# Designing a minibinder for a Lactobacillaceae primase-domain protein

The target is a DNA primase/nucleoside triphosphatase C-terminal domain-containing protein from Lactobacillaceae, and the sequence shown may be just one domain of it.

Target sequence: MGWYKGRYVMNHRTLSQWFDASRHKKDNYFRIRNRDQADKNVVKFVYSPNVVKNRRLYAPCATVYKYYLEYCDQQGITPLGNRQFKKNMQLLGFVYQKHHRFYAGYYQNKVTTAYKNIGIRSQTKNK

Starting binder, 78 residues: MSKRRIRRRKRRAERIADIQDPLFDILATAISIIRHLRENGDHREARRLKRIADRLTMIANDLFVIESDLEDAEDYLQ

The site spans a target helix running through C61 to D73, nearby N82 and R83, and strand and loop residues including K98, H99, Y107, T112 and T113. Two binder helices lie against it. All structures and outcomes here are computed, and none is measured in an assay. Each step is made on, and compared with, the best design so far, called the current lead.

## The two binder helices

Step 1. What happens when the starting binder receives F24I, F64L and S68N?

Prediction: The variant comes out far behind, with no reliable placement on the target. Originally, binder F24 rests on target Y65 and N82, F64 on C61, A62, N82 and T113, and S68 touches K98 and hydrogen-bonds to H99. Losing aromatic surface may matter, but no substitution can be singled out.

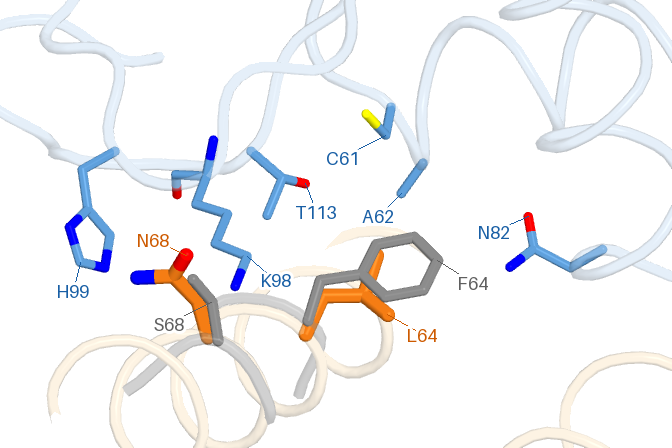
F64L and S68N laid onto the earlier pose near target C61, A62, K98 and H99, with old side chains gray, new ones orange and target residues blue. In every panel, a dashed line is a polar contact in that particular model; only those that persist from model to model count as bonds in the text.

Step 2. How does N61Q, in the second helix, affect the design?

Prediction: Predicted affinity increases greatly, and this becomes the current lead. N61 lies against target A62 and Y107. Q61 also touches P60, and hydrogen-bonds to T112, T113 and the backbone of C61, A62 and T113. The extra methylene probably brings the amide within reach of these partners, outweighing a lost hydrogen bond between binder D69 and target H99.

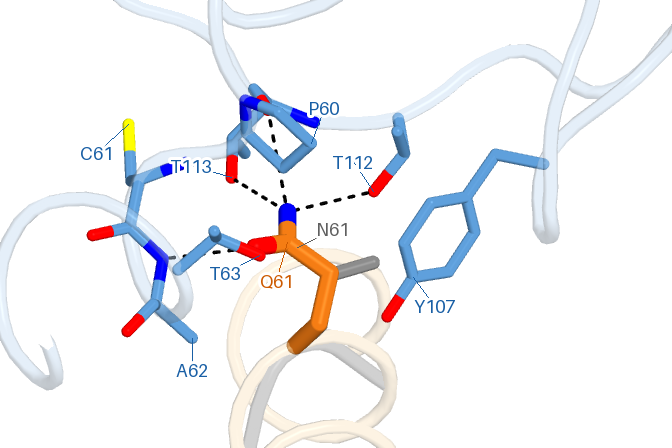
N61Q among target P60, C61, A62, Y107, T112 and T113.

Step 3. What does D18N do in the first helix?

Prediction: The modelled interface is about as good as before, so the lead stays. A salt bridge to target R83 becomes a hydrogen bond, suggesting that this contact does not need a negative charge.

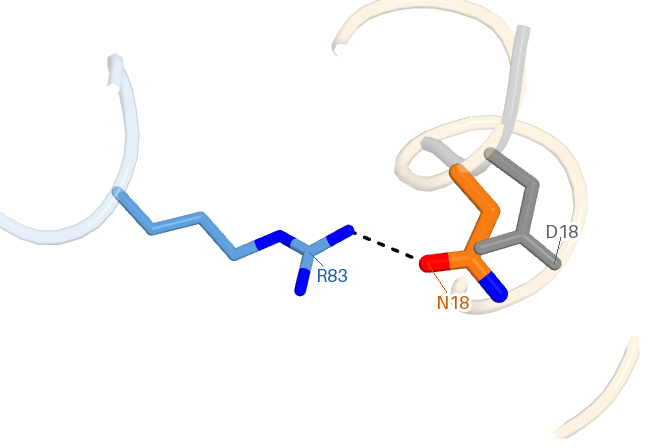
D18N beside target R83.

Step 4. What follows from F24S alone?

Prediction: It is expected to hurt badly and is dropped. Serine touches target Y65 and G81 and hydrogen-bonds to the N82 backbone, but binder L27 and T57 lose their packing on K66, and A28 on L69. The phenyl ring seems to help seat its neighbours against the target helix.

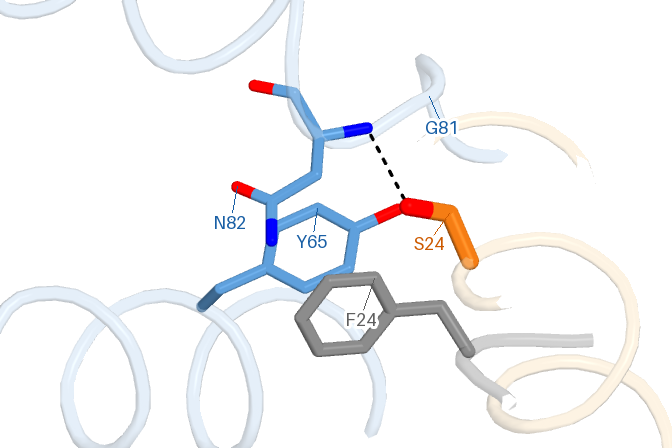
F24S with target Y65, G81 and N82.

## The second helix and its surroundings

Step 5. How do M58A and S68A fare together?

Prediction: The modelled interface improves, and both are carried forward. M58 only grazes target Y107, whereas A58 sits against Y106. Position 68 touches K98 before and after. Alanine favors helices and may let this one settle closer, though the separate contributions are unknown.

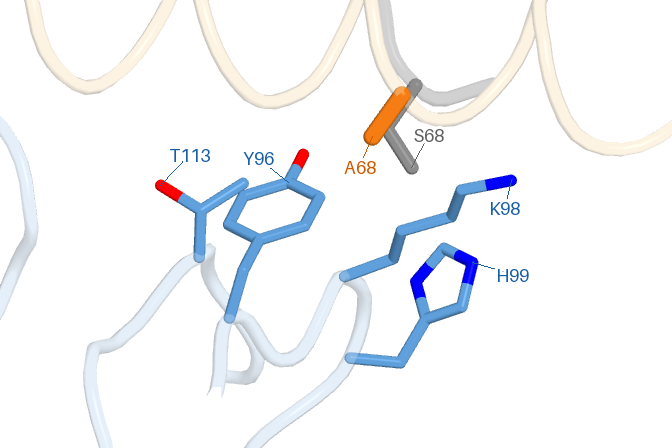
S68A near target Y96, K98, H99 and T113.

Step 6. What is the effect of F24E with T57D?

Prediction: The pair is predicted to impair binding severely and is discarded. No dependable pose emerges. In the lead, F24 covers target Y65 and N82, while T57 meets A62 and K66. Burying carboxylates there is plausibly costly, but either substitution could be responsible.

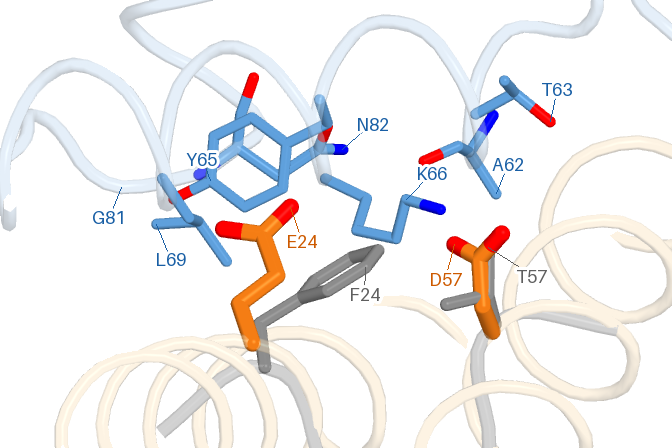
F24E and T57D laid onto the earlier pose near target A62, Y65, K66 and N82.

Step 7. Where does V65A leave the design?

Prediction: It comes out ahead and becomes the current lead. Both side chains touch target T112, and binder D72 loses its salt bridge to K98, so the contacts do not explain the gain. Alanine may simply suit a helix better than branched valine.

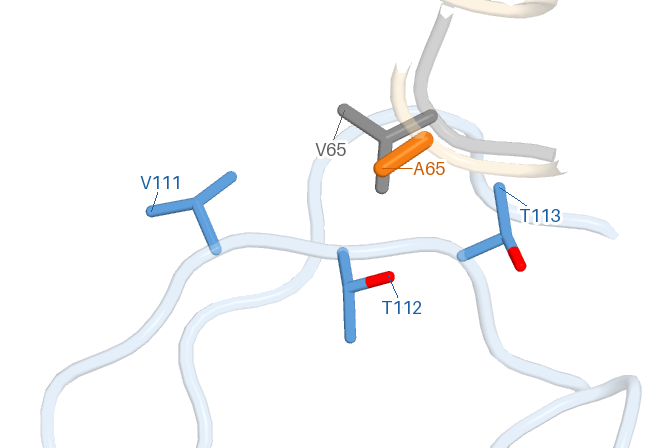
V65A beside target V111, T112 and T113.

Step 8. What comes of I16V, I26T and S32R in the first helix?

Prediction: Predicted affinity is essentially unchanged, and the set is not kept. Binder positions 16 and 26 make no lasting target contact in either form, and position 32 only brushes D73, even as arginine.

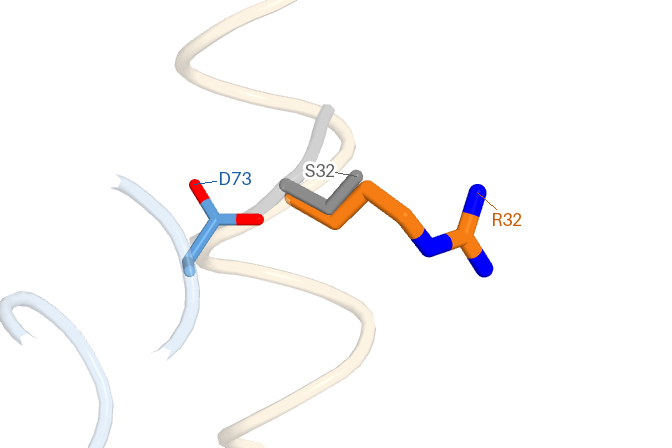
S32R near target D73.

Step 9. How does the second helix respond to A68P?

Prediction: The modelled interface deteriorates sharply, so A68 stays. Alanine rests on target K98, which proline hardly reaches. Binder E67 gains a backbone hydrogen bond with K98, but A65 leaves T112 and D72 loses its hydrogen bond to H99. Proline lacks a backbone NH and probably distorts the helix.

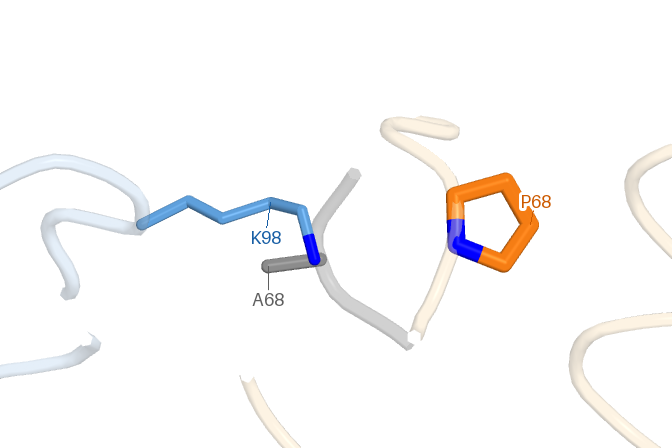
A68P near target K98, with the old binder laid onto the new pose.

## Along the target helix

Step 10. What happens with F24M and I31R?

Prediction: The variant falls far behind, has no trustworthy pose and is set aside. In the lead, F24 contacts target Y65 and N82, and I31 lies across L69, E70 and D73. Arginine might seem suited to those acids, but longer, flexible side chains may pack less snugly. The effects cannot be separated.

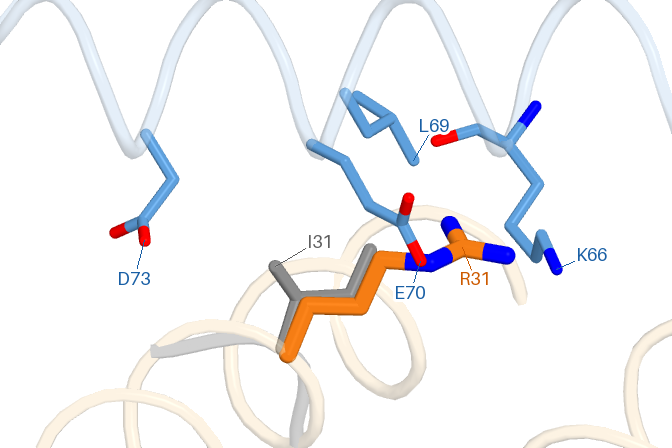
I31R laid onto the earlier pose near target K66, L69, E70 and D73.

Step 11. What about I31E alone?

Prediction: Predicted affinity decreases steeply, and I31 is retained. Glutamate forms a salt bridge with target K66 but gives up L69 and D73 and sits against the like-charged E70. Binder L27 loses K66 and L69, and F24 shifts from N82 toward A62 and L69. One ion pair apparently cannot replace this nonpolar packing.

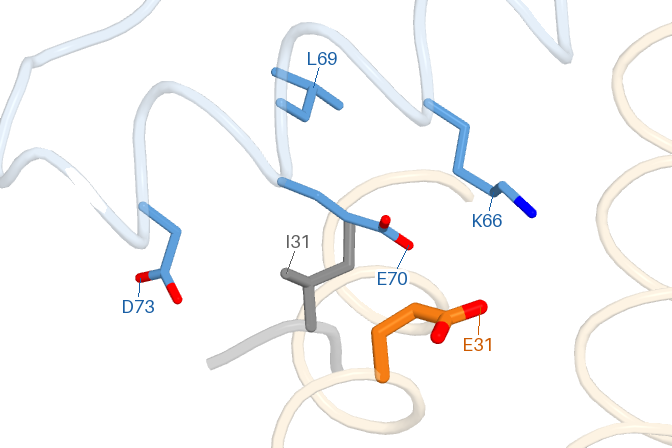
I31E among target K66, L69, E70 and D73.

Step 12. How does F64N compare with the lead?

Prediction: It comes out about level and is not adopted. Of the ring's target partners, C61, A62, N82 and T113, asparagine keeps only T113, while binder D18 gains a salt bridge to R83. The ring seems less important than its contacts suggest.

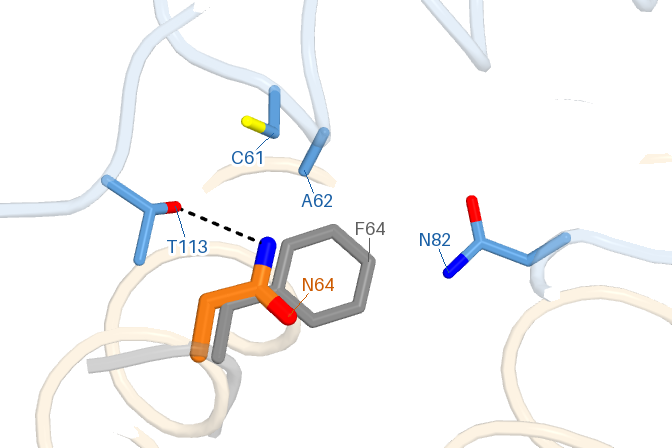
F64N with target C61, A62, N82 and T113.

Step 13. And I16V with F64L?

Prediction: The pair is expected neither to help nor to hurt, and the lead stands. Position 16 stays out of contact. Leucine keeps target C61 and A62 but loses N82 and T113, and binder D21 gains a salt bridge to R83. This hints that F64L was not the main trouble in step 1, although that binder lacked Q61.

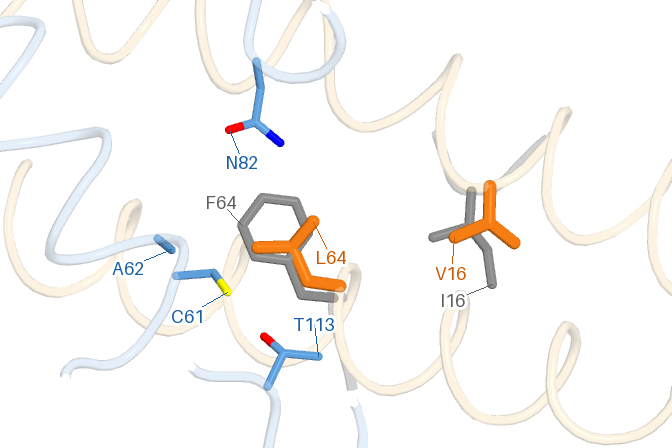
F64L and I16V, with target C61, A62, N82 and T113.

## Around target T112 and R83

Step 14. What does Q61E do?

Prediction: It is predicted to impair binding, so Q61 remains. Glutamate still touches target P60, A62 and Y107, hydrogen-bonds to T63 and has a backbone hydrogen bond with T112, but the bonds to C61, A62 and T113 disappear. A likely reason is that a carboxylate only accepts hydrogen bonds, whereas an amide also donates them.

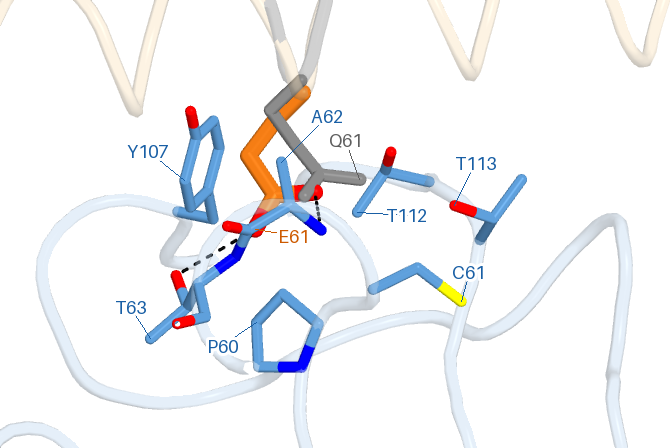
Q61E among target C61, A62, T63, T112 and T113.

Step 15. How do K10L, D18N and S32R perform together?

Prediction: Predicted affinity increases, giving a new current lead. Position 10 stays clear of the target, and position 32 still just skims D73. D18 has no stable contact in the preceding lead, whereas N18 hydrogen-bonds to target R83. Salt bridges return from binder D21 to R83 and from D72 to K98. These may explain the gain, but D18N and S32R appeared in earlier neutral steps, and K10L is never tested alone.

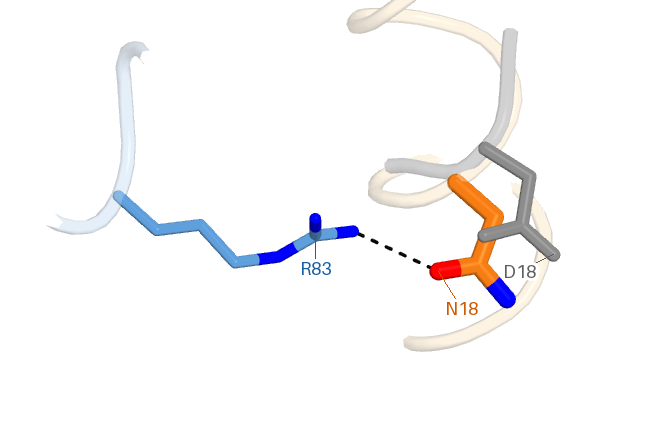
D18N and target R83.

Step 16. What results from R32K, Q61F and A68S?

Prediction: The variant comes out far behind and is not kept. Position 32 remains marginal to target D73, and S68 adds a hydrogen bond to the K98 backbone while still touching that residue. F61 lies against P60, Y107, K110 and T112, but of glutamine's hydrogen bonding only a backbone link with T112 is left. That loss is the likeliest cause, given step 14, though it is not isolated here.

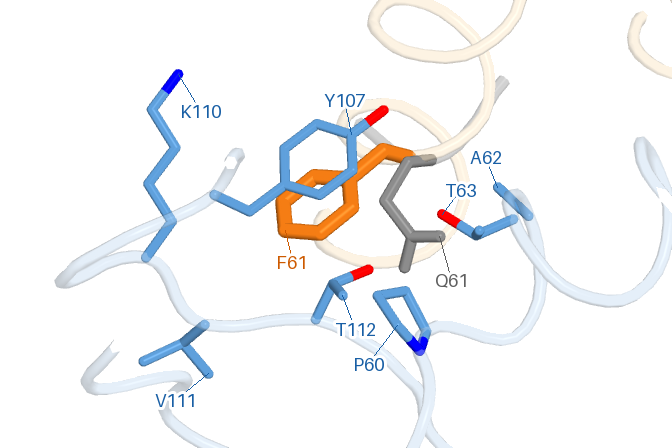
Q61F among target P60, A62, Y107, K110 and T112.

## What the target wants

The best design is that of step 15, carrying K10L, D18N, S32R, M58A, N61Q, V65A and S68A. It comes out far ahead of the start in the prediction, with a confidently modelled interface.

Final binder: MSKRRIRRRLRRAERIANIQDPLFDILATAIRIIRHLRENGDHREARRLKRIADRLTAIAQDLFAIEADLEDAEDYLQ

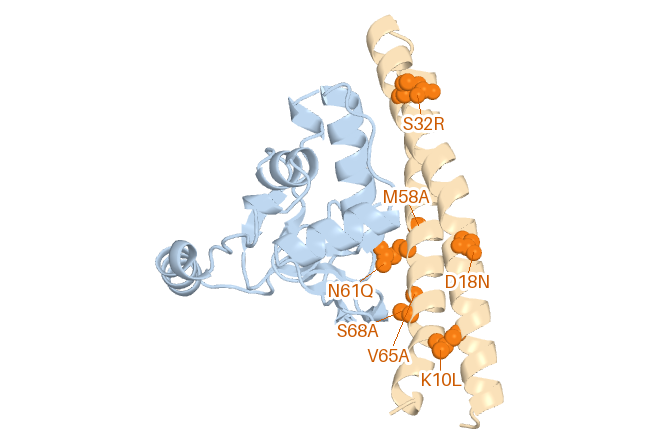
The final complex, with the target pale blue, the binder pale orange and side chains that differ from the start as orange spheres.

The predictions favor glutamine at binder position 61, where a long, neutral amide can hydrogen-bond around target C61, A62, T112 and T113. They favor an aromatic F24 against Y65 and N82, and a nonpolar I31 over L69, with L27 and A28 packing between them.

Alanine suits binder position 65, facing T112, and appears to suit 58 and 68, facing Y106 and K98, though those two are only introduced together. Position 64 tolerates smaller side chains. Polar contacts line the edges, with binder N18 and D21 at target R83, R35 at D73, and D72 at K98 and H99.

The predictions argue against shrinking F24, putting charge at 31, replacing the amide of Q61, or placing proline at 68.